The target is the lasso peptide biosynthesis PqqD family chaperone from Streptomyces.

Target sequence: MRFALPPHVTNTETEHGAVLLNEKTGRYWQANDAGARVLRCLLDGGTAETAAAALRPGDPKAYERALRDVRAMIDGLRDAGLVIS

Starting nanobody, numbered sequentially: QVQLVETGGGLVQPGGSLRLSCTASGFTFSSYSMYWVRQAPGKGLEWLSGISSSGSRTSYARSVKGRFTISRDNAKNTLYLQMNSLQPDDTAVYFCVKSRRTSTYLDALDYWGQGTQVTVSS

All structures and binding outcomes here are computed, with no experimental measurements behind them.

## Mutant 1

The binder receives S59N in CDR2 and T102I in CDR3. Ser59 only grazes target Thr14, Glu15 and His16, and Thr102 has no stable contact. Predicted direction of binding: upward, and this becomes the baseline. Asn59 hydrogen-bonds to target Thr14 and the His16 backbone, while Ile102 rests on target Gly76. The longer amide probably reaches partners that serine cannot, though either mutation may contribute.

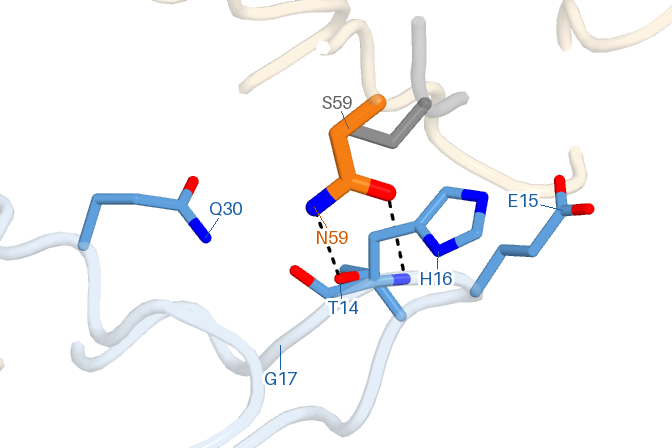
S59N beside target Thr14, Glu15 and His16, with the old side chain gray, the new orange and the target blue. Throughout, dashed lines are the polar contacts of just the one model drawn; some don't hold up in repeat predictions, and the text doesn't count them.

## Mutant 2

T58K and N59Y replace Thr58, which brushes target His16, and Asn59, which bonds to target Thr14 and His16. Modelled engagement of the target wanes, so the baseline stays. Lys58 makes only glancing contact, and Tyr59 lies against target His16 without the amide's hydrogen bonds, whose loss is the likely cost.

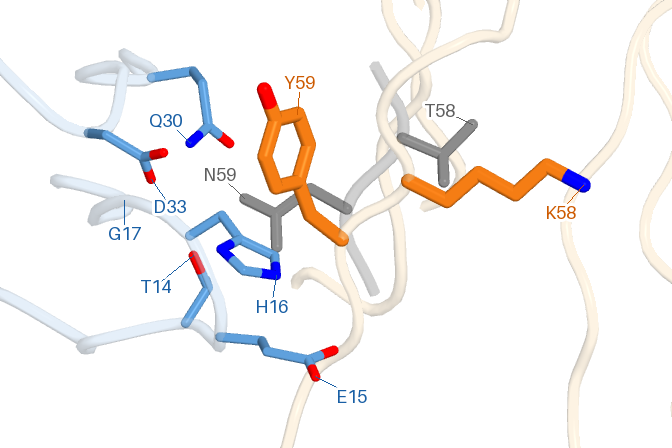
N59Y and T58K near target Thr14, Glu15 and His16.

## Mutant 3

This mutant combines S31D, T104S and D107Y. Ser31 has no stable contact, Thr104 hydrogen-bonds to target Asn32 and Asp69, and Asp107 pairs backbones with target Gln30. Against the baseline, it ranks higher for predicted binding, and all three mutations are kept. Asp31 stays uninvolved, Ser104 loses the Asp69 bond, and Tyr107 retains the pairing. Binder Tyr35 gains a hydrogen bond to target Gln30, which may help, but no mutation can be credited alone.

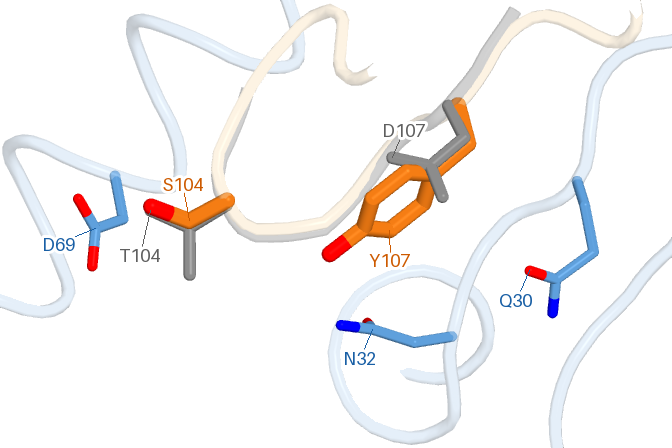
T104S and D107Y with target Gln30, Asn32 and Asp69.

## Mutant 4

R57H, I102Q and Y105W come together. Arg57 forms a salt bridge with target Asp33, and Ile102 now skims target Trp29 and Gly76. Tyr105 occupies a largely helical target pocket lined by Asn32, Ala34, Gly35, Val38, Leu55, Asp69, Val70 and Met73. With these mutations, expected affinity is lower, and none is kept. Trp105 touches the same lining and Gln102 bonds to target Trp29, but His57 disengages and binder Ser104 loses its bond to target Asn32. The polar losses may outweigh the gain.

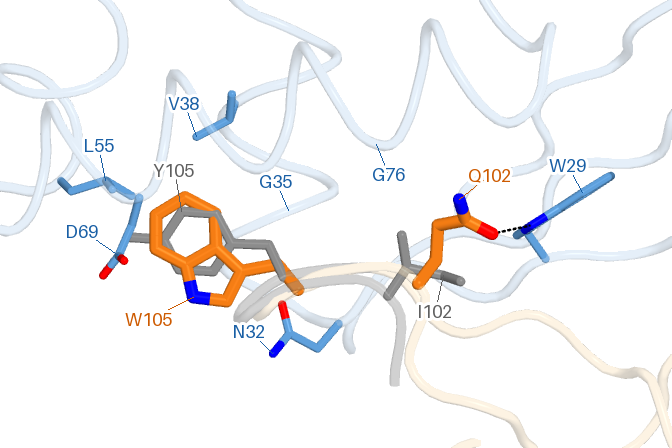
Y105W and I102Q with target Trp29, Asn32, Val38, Leu55 and Gly76.

## Mutant 5

Y35N alters the CDR1 partner of target Gln30, and Y105S alters the pocket tyrosine. Predicted direction of binding: downward, leaving the baseline in place. Asn35 still bonds to Gln30, whereas Ser105 retains only backbone pairing with target Asn32. The vacated pocket is a likely cause.

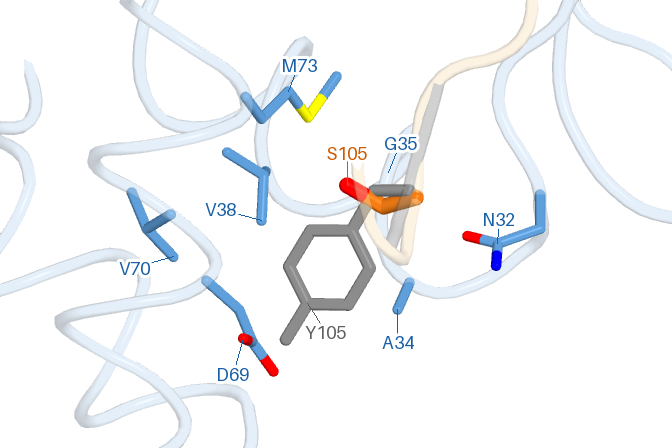
Y105S among target Asn32, Val38, Asp69 and Met73.

## Mutant 6

N59S and Y105R replace the amide bonded to target Thr14 and His16 and the ring in the pocket. Computed engagement falls sharply, and both are dropped. Ser59 loses the hydrogen bonds. Arg105 forms a salt bridge with target Asp69 but misses target Val38, Leu55, Val70 and Met73, suggesting that charge pairing poorly replaces nonpolar burial.

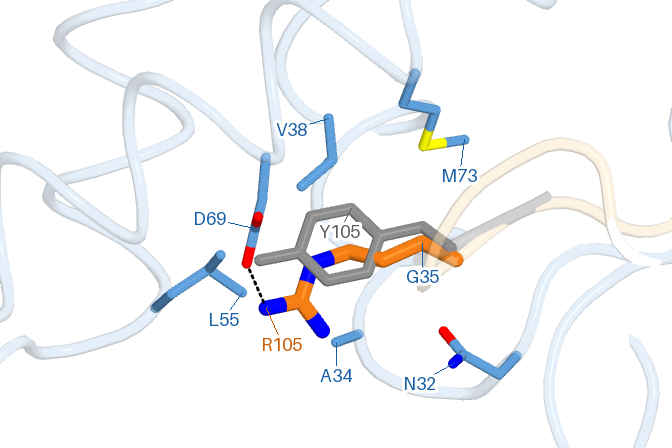
Y105R with target Ala34, Gly35 and Asp69.

## Mutant 7

Y107A and L109V change CDR3 residues that pair backbones with target Gln30 and Tyr28, respectively. Leu109 also leans on target Tyr28 and Trp29. The mutant ranks far below the baseline for predicted binding and is set aside. Both pairings survive, but Val109 misses Trp29 and binder Tyr35 loses Gln30. Smaller side chains may support this stretch of the interface less well.

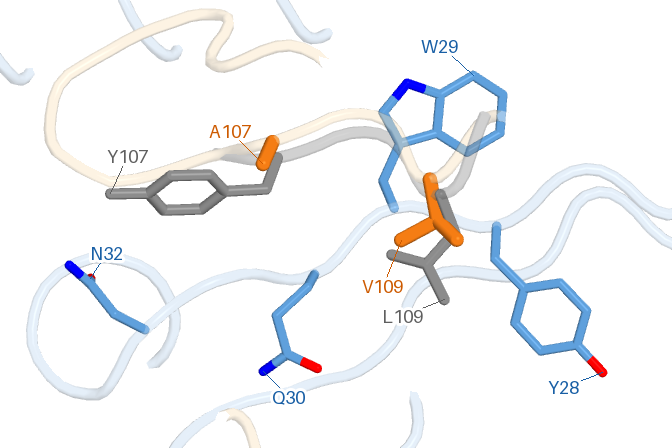
L109V and Y107A along target Tyr28, Trp29 and Gln30.

## Mutant 8

S33P changes a CDR1 serine without stable contact, and S104L changes one touching target Asn32 and Asp69. With both in place, expected affinity is higher, and this becomes the baseline. Pro33 has no lasting contact either, and Leu104 keeps the same partners, so the contacts do not explain the gain. Loop stiffening by proline is one possibility.

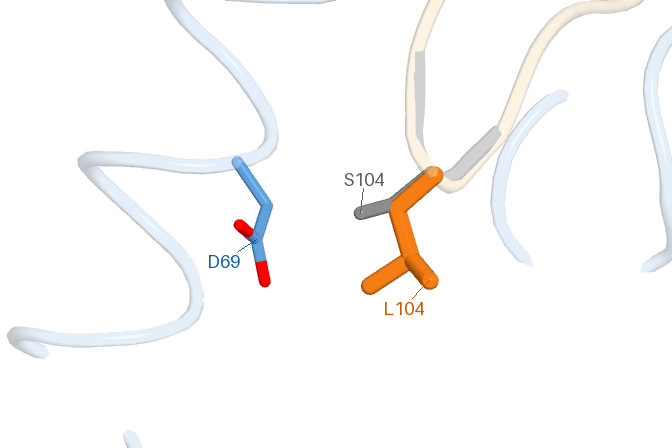
S104L beside target Asp69.

## Mutant 9

L106N and L109M replace two CDR3 leucines. Leu106 sits against target Ala31, Gly76 and Leu77, and Leu109 against target Tyr28 and Trp29. Predicted direction of binding: steeply downward, so both leucines stay. Asn106 retains only Ala31, and Met109 loses Trp29. An amide probably suits the nonpolar patch poorly, though the two effects are not separated.

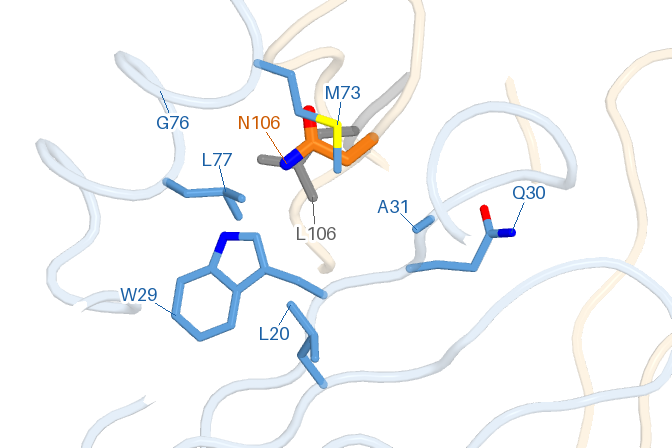
L106N with target Ala31, Gly76 and Leu77.

## Mutant 10

N59S accompanies Y107I. Asn59 now bonds to target Thr14 and the Glu15 and His16 backbones, while Tyr107 pairs with target Gln30. Modelled engagement wanes greatly, and the baseline holds. Ile107 adds packing against Gln30, but Ser59 merely grazes His16 and binder Leu109 loses target Trp29. These losses plausibly dominate.

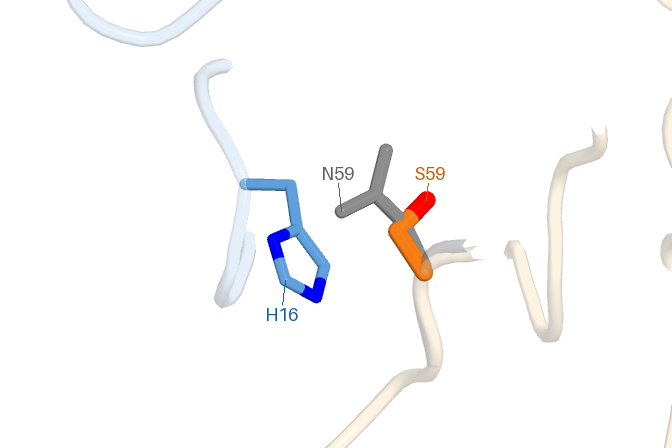
N59S near target His16, with the old binder overlaid on the new pose.

## Mutant 11

T58N and L106Y alter a threonine lightly touching target Glu15 and His16, and the leucine on target Ala31, Gly76 and Leu77. Compared with the baseline, predicted binding ranks far lower, and neither is retained. Tyr106 reaches target Trp29 and Met73 and bonds to the Leu77 backbone, but leaves Gly76. Binder Ser103 and Tyr105 also lose some packing, so the larger ring may displace the loop.

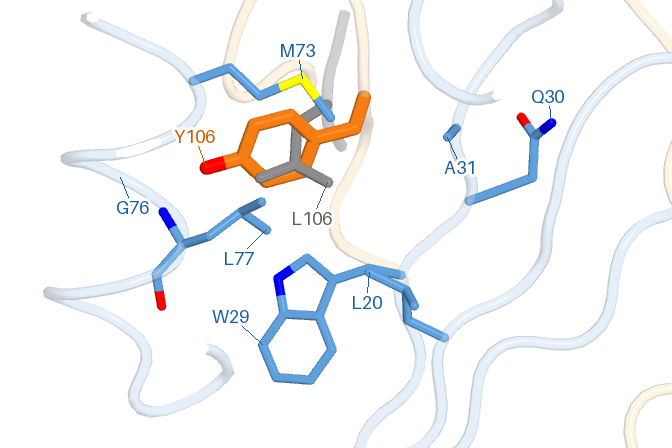
L106Y among target Trp29, Ala31, Met73 and Leu77.

## Mutant 12

N59Y, S103M and Y105S change the amide bonded to target Thr14 through His16, a serine on target Ala72, and the pocket tyrosine. Once they are introduced, expected affinity is much lower, and the baseline stands. Met103 extends to target Met73 and Gly76. That apparently cannot offset the emptied pocket, the missing amide bonds and the broken bridge from binder Arg57 to target Asp33.

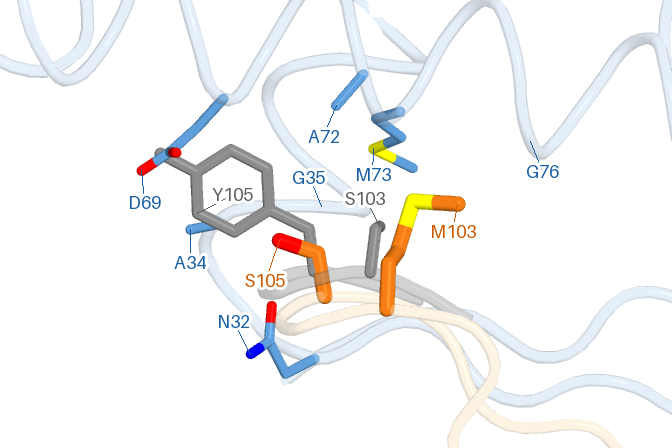
Y105S and S103M with target Asn32, Ala72, Met73 and Gly76.

## Mutant 13

Y35T and N59T replace the side chains bonded to target Gln30 and to target Thr14 through His16. Predicted direction of binding: strongly downward, and both are discarded. Neither threonine holds a contact, and binder framework Trp47 loses target Thr14 and Val19. Threonine can hydrogen-bond but seems too short here.

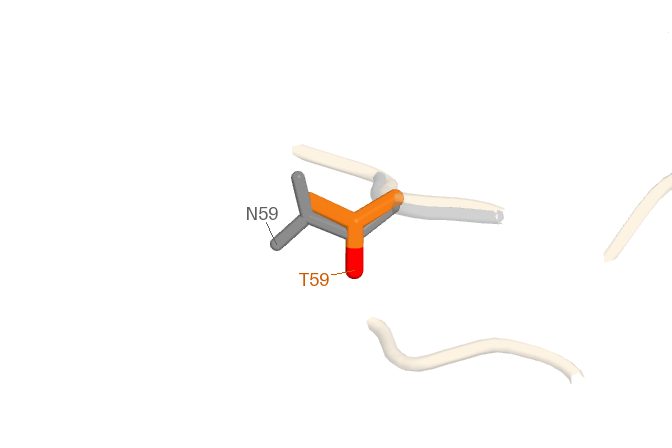
N59T, with the old binder overlaid on the new pose and no target residue near enough to draw.

## Mutant 14

T58N, Y105N and L109I affect a light contact with target Glu15 and His16, the pocket ring, and the leucine on target Tyr28 and Trp29. Computed engagement drops steeply, leaving the baseline unchanged. Asn58 remains peripheral, Asn105 bonds to target Asn32 but misses most of the pocket, and Ile109 loses Trp29. Reduced nonpolar packing is the probable cause.

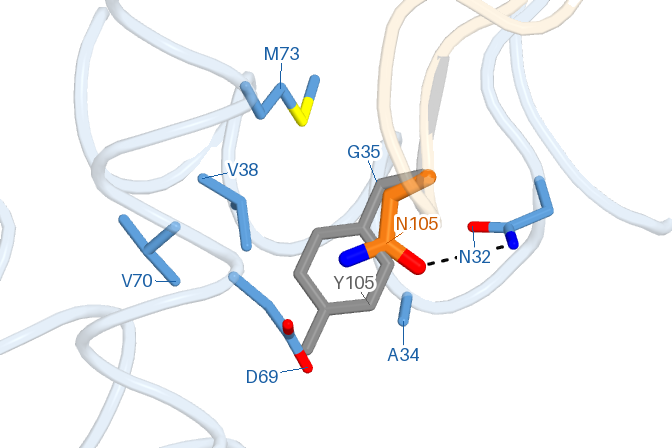
Y105N with target Asn32, Gly35, Val38 and Met73.

## Mutant 15

Y35L and Y107D change two tyrosines that contact target Gln30. The mutant ranks far beneath the baseline for predicted binding and is not kept. Asp107 preserves the backbone pairing, but Leu35 hardly reaches Gln30, and binder Asn59 loses its bonds to the target backbone. Leucine's lack of a hydrogen-bonding side chain may contribute.

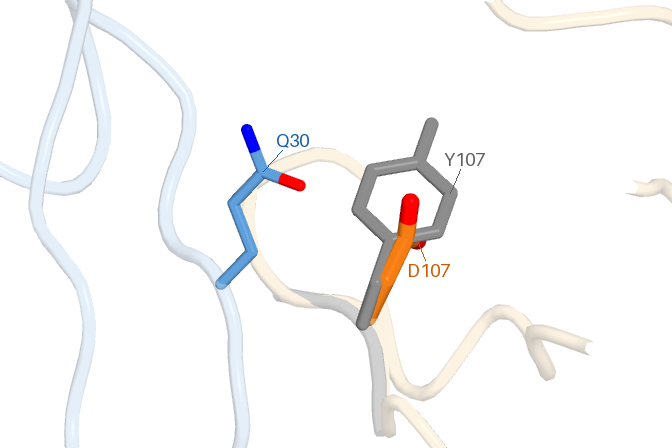
Y107D beside target Gln30.

## Mutant 16

N59S and Y107S replace the amide bonded to target Thr14 through His16 and the tyrosine paired with target Gln30. With both serines present, expected affinity is lower, so the baseline remains. Ser107 maintains the pairing, while Ser59 only brushes its neighbours, again suggesting a cost from lost hydrogen bonds.

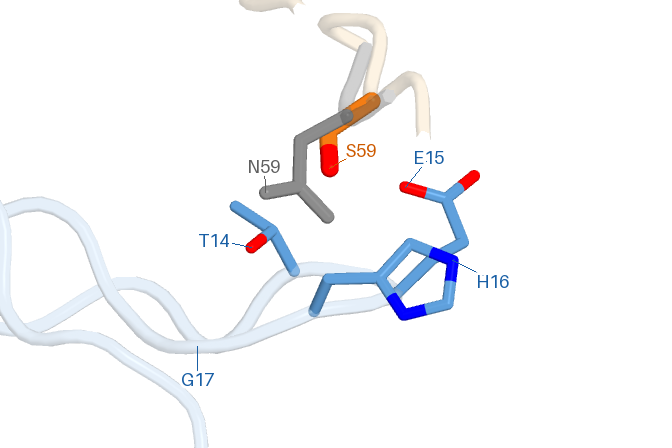
N59S with target Thr14, Glu15, His16 and Gly17.

## Mutant 17

Y105K and Y107A replace the tyrosines in the pocket and alongside target Gln30. Predicted direction of binding: sharply downward, and neither is adopted. Ala107 keeps its backbone bond. Lys105 forms a salt bridge with target Asp69 but misses target Leu55 and Val70, probably filling the pocket less well than a ring.

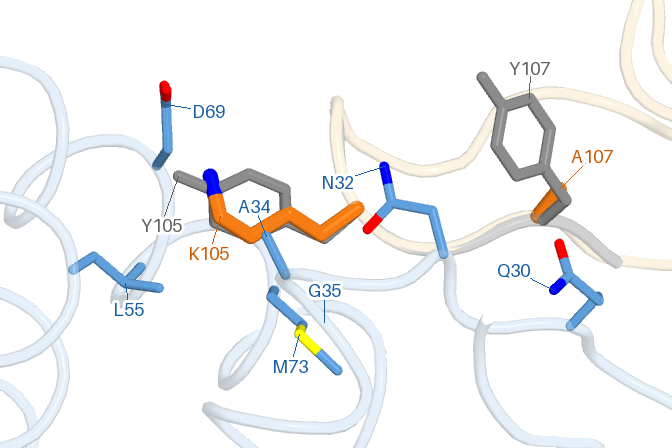
Y105K and Y107A with target Gln30, Asn32, Leu55 and Asp69.

## Final design

The best design is mutant 8, carrying S31D, S33P, S59N, T102I, T104L and D107Y. Its predicted binding is far better than that of the starting nanobody, and its interface is modelled with confidence.

Final sequence: QVQLVETGGGLVQPGGSLRLSCTASGFTFSDYPMYWVRQAPGKGLEWLSGISSSGSRTNYARSVKGRFTISRDNAKNTLYLQMNSLQPDDTAVYFCVKSRRISLYLYALDYWGQGTQVTVSS

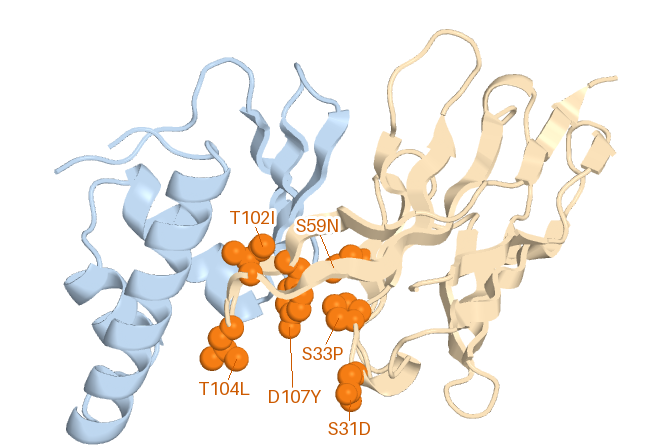
The final complex, with the target pale blue, the binder pale orange and side chains that differ from the start as orange spheres.

## What the predictions favor

The predictions favor a CDR3 whose backbone at positions 105, 107 and 109 pairs with target Asn32, Gln30 and Tyr28. These bonds persist even in much poorer mutants, so side chains appear to make the difference, although every preference is inferred from combined mutations.

Binder position 105 favors tyrosine in the largely nonpolar pocket. Leucine suits both 106, against target Ala31, Gly76 and Leu77, and 109, where valine, isoleucine and methionine all lose target Trp29. Tyr107, Leu104 and Pro33 accompany gains without a clear explanation in their own contacts.

Outside CDR3, the models favor Asn59 bonding to target Thr14 through His16, Tyr35 on target Gln30 and Arg57 bridging to target Asp33, with framework Trp47 covering target Thr14, Val19 and Tyr28. They argue against small or charged residues at 105 even when a salt bridge forms, asparagine or tyrosine at 106, shorter side chains at 35, and serine, threonine or tyrosine at 59.